Target, a chemotaxis protein from Aestuariivirga: MSHLPLPVLLSQLSHELGALQLMAADMEATVDDMIERHAGVLDARSIQNLQLLDILNQTLLALAQYAANTAALCSPEWKADGVATVHGITLASLAHRLSRGTGQAVKVEAESYELFSDA

Starting nanobody, numbered sequentially along its chain: DVQLVESGGGVVQPGGSLRLSCVASGYTSNLKNFGWYRQAPGKEREKVAHIGGTGYISYADSAKGRFTISRDESKNTVYLQMNSLRPEDTAAYYCRARDNATYKLYWGQGTLVTVSS

Folding the sequences together gives this model.
């Protein structure tokens, strides 16, 4: 069993949320081209779905910051079983990163992909 | 209404630098996403750089490592710093903004960049 400081586990959560936020932001950055292709005429449902993407993007950023702030407030002396924290998580690569506090996130580091810029 | 005005274009030798500015005026409170686009003669318009409301930044492959997009919210201005310019960067450069309440797009008039030896 692997016991890790709570700040390490929460920092890993913050990294994962930040990586998801970057993916949502990248999708949101393509919206301008989609609007132009439809001659700037979107129906109400399409506008609602784009507003949901904007909310998702903003919420992920806020949750990442919340997790980081919480990690900074926790005593490093309090520890939790990292394996227990991922019980029921079926996405194996995510569970591995969360349970081990790897410092890596969902972002792919393979040679076939370019890194996202940080804002 | 919204108006975007680009400036900073001109003629420069290969390897040179230029800084483009895009000043937004009017009802700007919902303008959260900005981009720089360019169109060379005989080519389709292409995205060069993007900056989103959360501060997310992305670049076209042709711009990475040479161009930098930035934003000064206090001046309602978006910049494109272009370094190590090449002849293939010659184009009209356009600023585009999106209103995130209406999803309407606004374009500037464009500013011409010519890179010639």
């Amino acid at each position: 069993m692997s016991h890790l400081p709570l700040p390490v586990l929460l920092s890993q959560l913050s990294h994962e949320l930040g990586a998801l936020q970057l993916m949502a932001a990248d999708m949101e950055a393509t919206v301008d081209d989609m609007i132009e292709r439809h001659a700037g005429v979107l129906d109400a449902r399409s506008i609602q779905n784009l507003q949901l993407l904007d909310i998702l993007n903003q919420t992920l950023l806020a949750l990442a910051q919340y997790a980081a702030n919480t990690a900074a407030l926790c005593s490093p002396e309090w520890k939790a079983d990292g394996v227990a924290t991922v019980h029921g998580i079926t996405l194996a690569s995510l569970a591995h990163r969360l349970s081990r506090g790897t410092g890596q996130a969902v972002k792919v580091e393979a040679e076939s992909y370019e890194l996202f810029s940080d804002a | 209404d919204v108006q975007l005005v680009e400036s900073g274009g001109g003629v420069v030798q290969p390897g040179g630098s230029l800084r483009l500015s895009c000043v937004a005026s009017g009802y700007t409170s919902n303008l959260k996403n900005f981009g720089w686009y360019r169109q060379a003669p005989g080519k389709e318009r292409e995205k060069v750089a993007h900056i989103g409301g959360t501060g997310y930044i992305s670049y076209a492959d042709s711009a990475k490592g040479r161009f930098t997009i930035s934003r000064d919210e206090s001046k309602n201005t978006v910049y494109l710093q272009m370094n190590s310019l090449r002849p293939e960067d010659t184009a009209a450069y356009y600023c585009r903004a999106r209103d995130n309440a209406t999803y309407k797009l606004y374009w500037g008039q464009g500013t011409l960049v010519t890179v010639s030896s």

All structures and binding outcomes here are computed predictions rather than measurements.

## Variant 1

The predicted effect of Arg96Leu and Tyr103Gly, both in CDR3, is weaker binding. In the starting design, Arg96 forms salt bridges with target Asp33 and Glu36, while Tyr103 rests against target Val31, Ile35 and Leu50. Leucine has no charge and glycine no side chain, so either loss could matter, but the variant cannot be placed reliably.

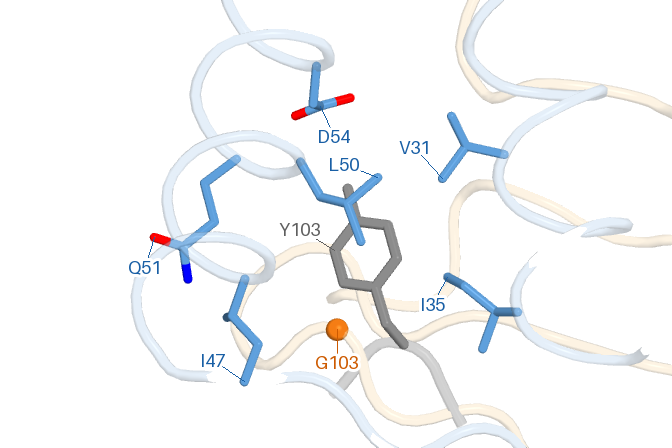
Tyr103Gly near target Val31, Ile35 and Leu50, with the old side chain gray, the new residue orange and the target blue. The close-ups each come from a single predicted structure, whose polar contacts are dashed; the discussion ignores those that don't recur across predictions.

## Variant 2

Bearing Asn33Tyr in CDR1 and Thr102Ser in CDR3, the binder is predicted to bind less strongly. Asn33 only grazes target Glu28, and Thr102 target Ile47. The new binding mode is uncertain, and such light contacts do not explain the drop.

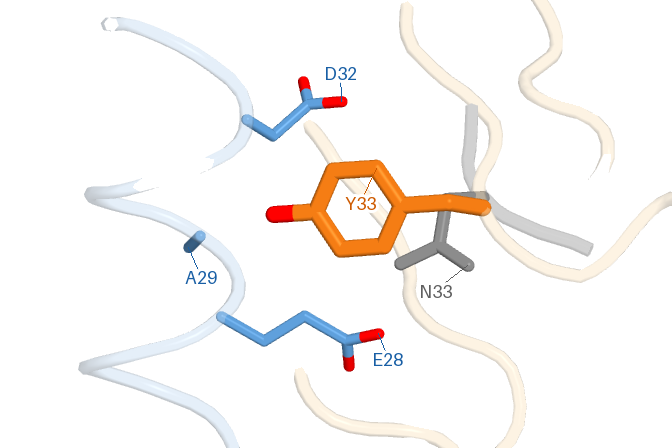
Asn33Tyr near target Glu28, Ala29 and Asp32.

## Variant 3

With Gly55Tyr and Ser58Ala in CDR2, modelled engagement with the target fades. Gly55 has no stable contact, and Ser58 just brushes target Ala29. Replacing glycine might restrict the loop's shape, though there is no dependable structure to confirm that.

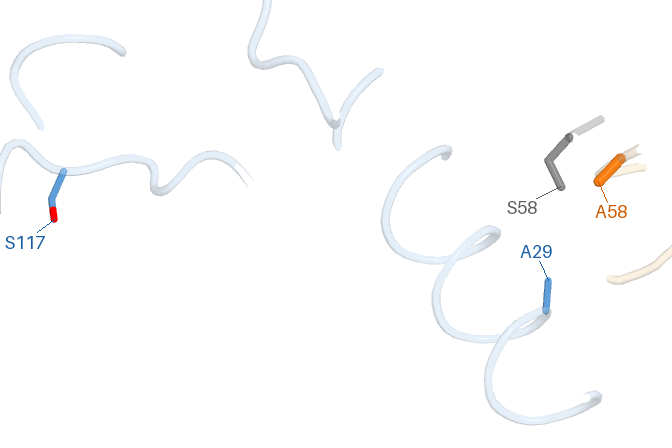
Ser58Ala near target Ala29.

## Variant 4

For Asn33Arg and Arg98Lys, predicted binding decreases. Arg98, in CDR3, forms salt bridges with target Glu28 and Asp32 and hydrogen bonds to the Glu28 backbone. Lysine keeps the charge but lacks the broad guanidinium group that helps arginine span several partners. That is a possible cause, but the pose is unresolved and position 33 changes too.

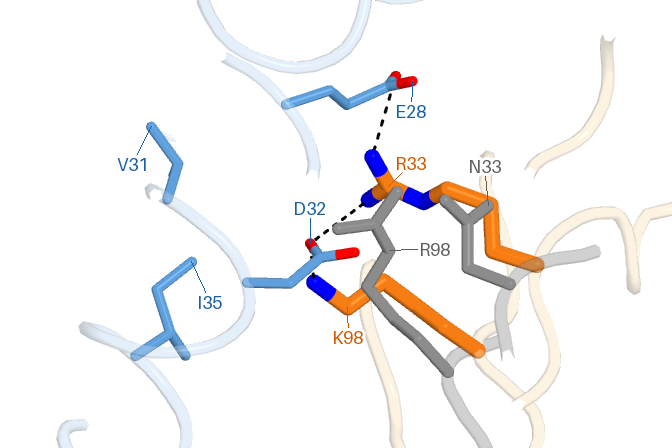
Arg98Lys and Asn33Arg near target Glu28, Val31 and Asp32.

## Variant 5

Carrying Thr54Val in CDR2 and Leu105Gly in CDR3, the binder is expected to hold the target less tightly. Thr54 hydrogen bonds to target Gln21 and touches Leu61, while Leu105 lies against target Asp32, Ile35 and Glu36. No clear pose emerges, but the edits remove both a hydroxyl and a packing side chain.

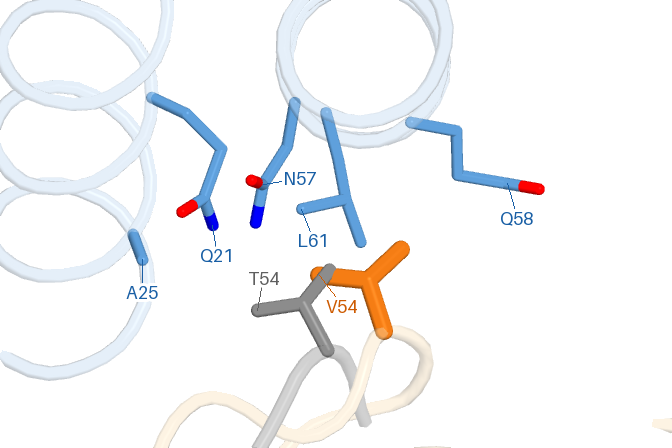
Thr54Val near target Gln21, Gln58 and Leu61.

## Variant 6

The Thr54Gln, Tyr56Leu, Arg96Asn and Asn100Arg variant's computed engagement falls sharply. Tyr56, in CDR2, covers target Leu22, Ala25 and Asp26 and hydrogen bonds to Asp26, which leucine's side chain cannot do. Arg96's charge goes too, while Asn100 in CDR3 has only faint contacts to lose. With four edits and no trustworthy pose, the cause stays open.

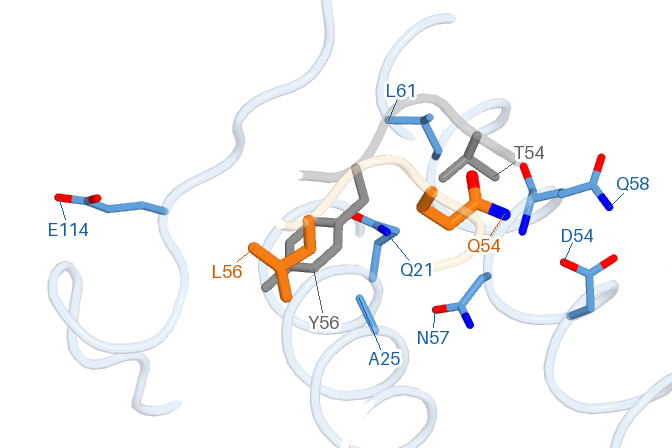
Thr54Gln and Tyr56Leu near target Gln21, Ala25 and Leu61.

## Variant 7

Gly55Asp with Tyr103Phe gives a decrease in predicted binding. Phenylalanine lacks the hydroxyl of Tyr103, a residue that hydrogen bonds to the backbone of target Leu50, and aspartate adds negative charge near an acidic surface. Either could hurt, and the variant's placement is too uncertain to tell.

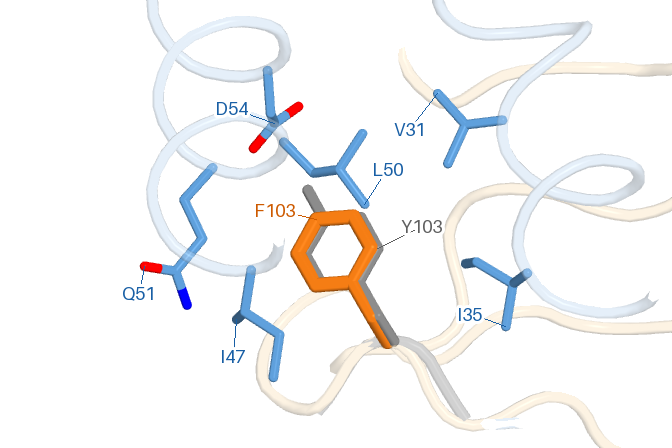
Tyr103Phe near target Val31, Ile35 and Leu50.

## Variant 8

Bearing Thr54Asn and Leu105Phe, the binder is predicted to bind more strongly, and this replaces the start as the best design so far. The pose shifts. Asn54 sits against target Gln58 instead of Gln21 and Leu61. Phe105 keeps leucine's partners, target Asp32, Ile35 and Glu36, and its larger ring may cover them better.

Elsewhere, framework Trp107 gains packing and a hydrogen bond with target Glu36, and the Asn100 backbone bonds to target Gln51. Binder Lys47 and His50 let go of target Ala29, and Tyr56 loses its bond to target Asp26. The gain may come from this reseating as a whole.

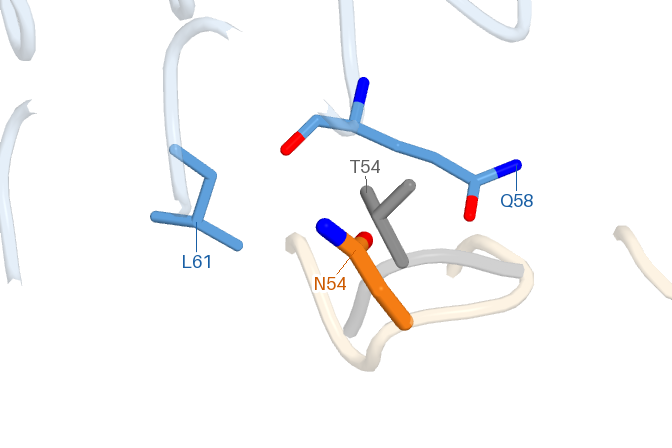
Thr54Asn near target Gln58 and Leu61, with the old binder laid onto the new pose.

## Variant 9

With Asn54Gln, Arg96Ser, Asn100His and Tyr103Gln, modelled engagement stays about level, so variant 8 remains the best design so far. In a shifted pose, Ser96 trades arginine's salt bridges for a hydrogen bond to target Glu36. His100 and Gln103 both bond to target Asp54, Gln103 packs against target Ile47, Leu50 and Gln51, and Gln54 extends to target Asn57 and Leu61. New contacts seem to offset the lost ones, so Arg96 and Tyr103 are replaceable in this combination.

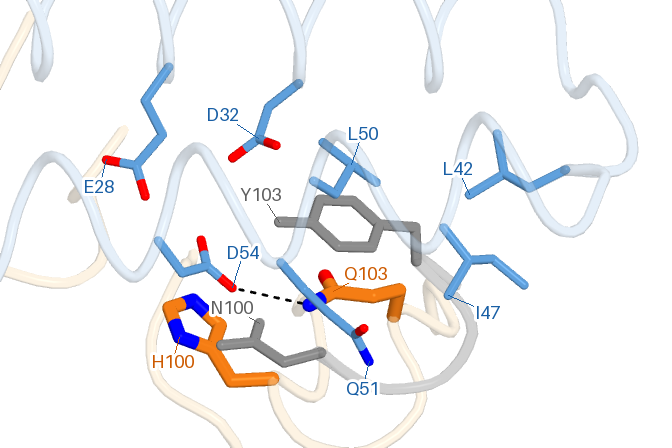
Tyr103Gln and Asn100His near target Leu50, Gln51 and Asp54.

## Variant 10

Predicted binding goes down for Asn100Ser and Lys104Glu in CDR3. Ser100 keeps the backbone bond to target Gln51, and position 104 has no lasting contact before or after, so the contacts offer no explanation. Reversing a positive charge may be unfavorable near so many target carboxylates.

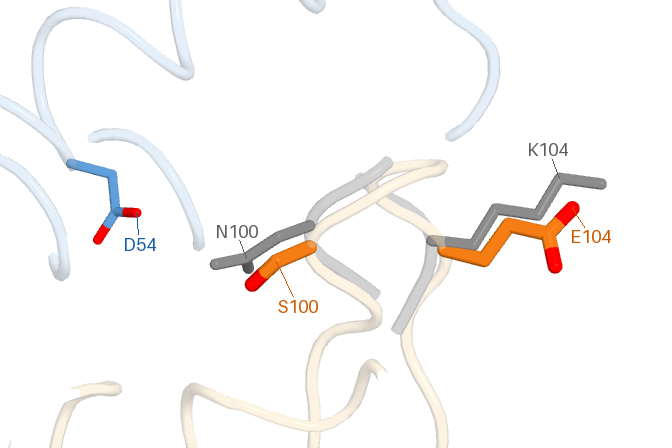
Asn100Ser and Lys104Glu, shown with target Asp54.

## Variant 11

With Lys32Arg in CDR1 and Ser58Ala, the binder is expected to bind more tightly, and both edits are carried forward. Neither old residue has a stable contact. Now Arg32 skims target Gln58, and Ala58 packs against target Ala25, a natural match of small nonpolar groups. Binder His50 and Tyr56 also gain contacts with target Glu28, and Lys47 with target Ala29. Ser58Ala also appears in variant 3, so its value may depend on the pose or the accompanying edit.

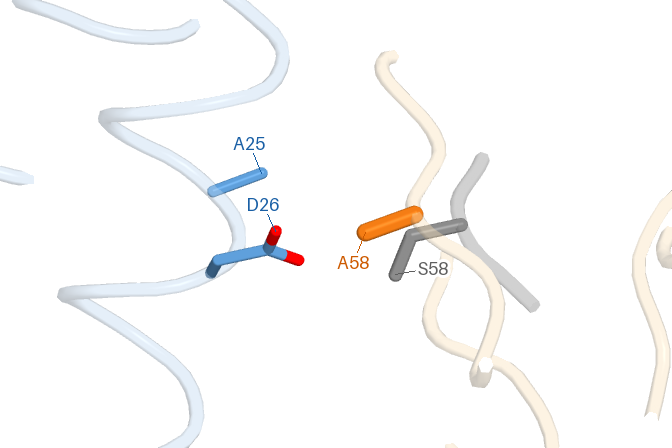
Ser58Ala near target Ala25 and Asp26.

## Variant 12

The His50Asn, Asn54Leu, Tyr56Pro and Ile57Gly variant, edited entirely in CDR2, shows fading computed engagement. By now Tyr56 touches target Gln21, Ala25, Glu28, Asn57, Gln58 and Leu61 and hydrogen bonds to Glu28 and Asp54. Proline merely grazes target Gln21 and Leu22, probably the largest loss. Leu54 gives up the bond to the target Gln58 backbone, Asn50 loses the one to target Glu28, and Gly57 makes no stable contact. The pose shifts, and a new salt bridge from Arg32 to target Asp54 does not make up the difference.

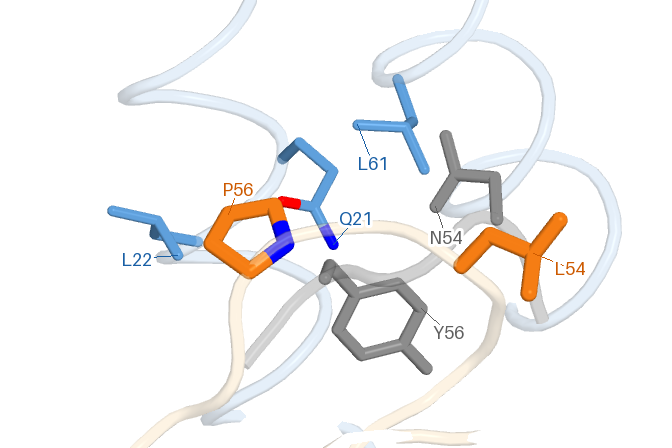
Tyr56Pro and Asn54Leu near target Gln21, Leu22 and Leu61, with the old binder laid onto the new pose.

## Variant 13

For Thr102Ser and Tyr103Arg, the prediction is a large decrease in binding, with no reliable pose. Tyr103 packs against target Leu50 and bonds to its backbone, and a charged arginine may suit that nonpolar neighborhood poorly. Thr102 hardly reaches target Ile47, but its edit is shared with variant 2 and cannot be cleared.

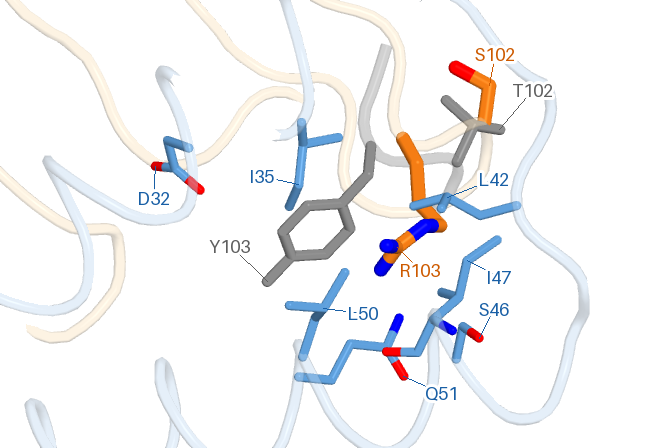
Tyr103Arg and Thr102Ser near target Ile35, Ile47 and Leu50, with the variant laid onto the earlier design's pose.

## Variant 14

Bearing Arg32Pro, Asn33Lys, His50Asn and Ile57Phe, the binder is predicted to bind more strongly than variant 11 and becomes the best design so far. Where Asn33 has a hydrogen bond to target Glu28, Lys33 forms salt bridges with both Glu28 and Asp32. Ile57 only brushes the target, whereas Phe57 packs against target Leu22 and bonds through its backbone to Gln21. These gains plausibly outweigh losing His50's bond to target Glu28 and Arg32's faint contact, though no edit is tested alone.

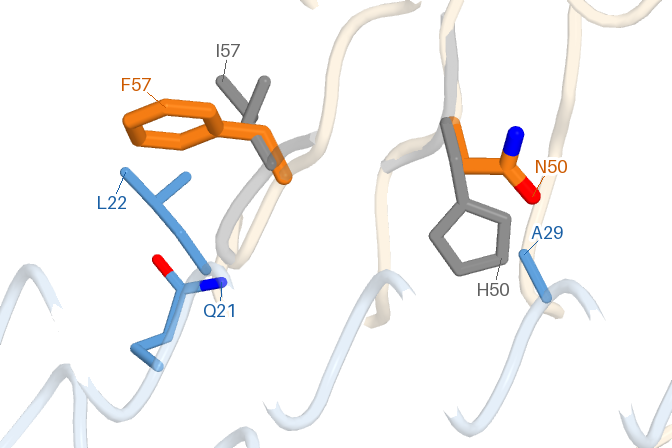
Ile57Phe and His50Asn near target Gln21, Leu22 and Ala29, with the old binder laid onto the new pose.

## Variant 15

With Tyr56Met and Arg98Pro, modelled engagement drops steeply and the pose becomes uncertain. Methionine has neither the ring nor the hydroxyl behind Tyr56's broad contact. Proline cannot replace Arg98's salt bridges, which now reach target Glu28, Asp32 and Asp54, and it may also distort CDR3.

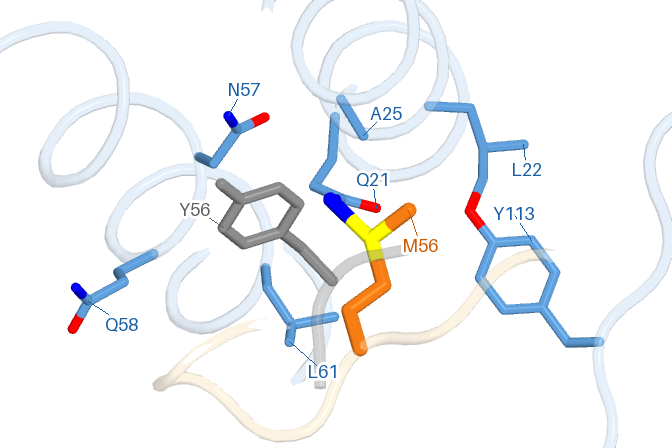
Tyr56Met near target Gln21, Ala25, Gln58 and Leu61.

## Variant 16

Lys33Asn, Phe57Thr, Asn100Gln and Ala101Ser bring a large fall in predicted binding. Asn33 loses the salt bridges to target Glu28 and Asp32, and Thr57 loses the Leu22 packing and Gln21 bond. Gln100 keeps the backbone bond to target Gln51, and Ser101 stays as peripheral as alanine. The pose shifts, also breaking binder Lys47's salt bridge to target Asp26. This supports, without separating, the contributions of Lys33 and Phe57.

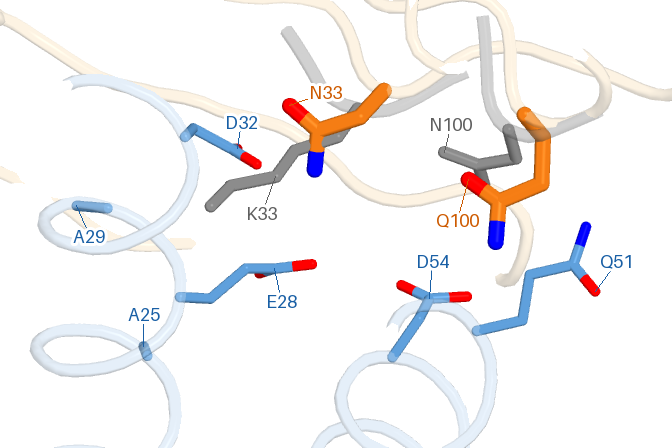
Lys33Asn and Asn100Gln near target Glu28, Asp32, Gln51 and Asp54.

## What the predictions favor

Variant 14 is the best overall, with far better predicted binding than the start and a moderately confident interface. Relative to the start it carries Lys32Pro, Asn33Lys, His50Asn, Thr54Asn, Ile57Phe, Ser58Ala and Leu105Phe.

Final sequence: DVQLVESGGGVVQPGGSLRLSCVASGYTSNLPKFGWYRQAPGKEREKVANIGGNGYFAYADSAKGRFTISRDESKNTVYLQMNSLRPEDTAAYYCRARDNATYKFYWGQGTLVTVSS

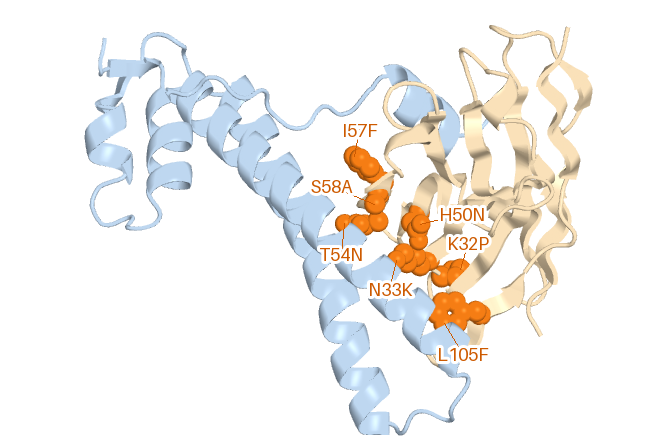
The final complex, with the target pale blue, the binder pale orange and side chains that differ from the start as orange spheres.

The predictions favor positive side chains facing the target's acidic helical surface. Binder Lys33 and Arg98 share target Glu28 and Asp32, and Arg98 also reaches Asp54. Binder Lys47 pairs with target Asp26, and Arg96 with target Asp33 and Glu36, although serine serves at 96 alongside other edits.

Around those charges, they favor aromatic packing: binder Tyr56 across target Gln21, Ala25 and Leu61, Phe57 on target Leu22, Phe105 on target Ile35, and Trp107 on target Glu36. Position 103 seems to need a neutral side chain that both packs and hydrogen bonds, such as tyrosine or glutamine. An amide at 54 suits target Gln58, and alanine at 58 fits target Ala25.

Since every variant combines edits, the cautions are inferences: avoid replacing Tyr56 or Arg98, putting glycine at 103 or 105, placing arginine at 103, or adding negative charge near this acidic face.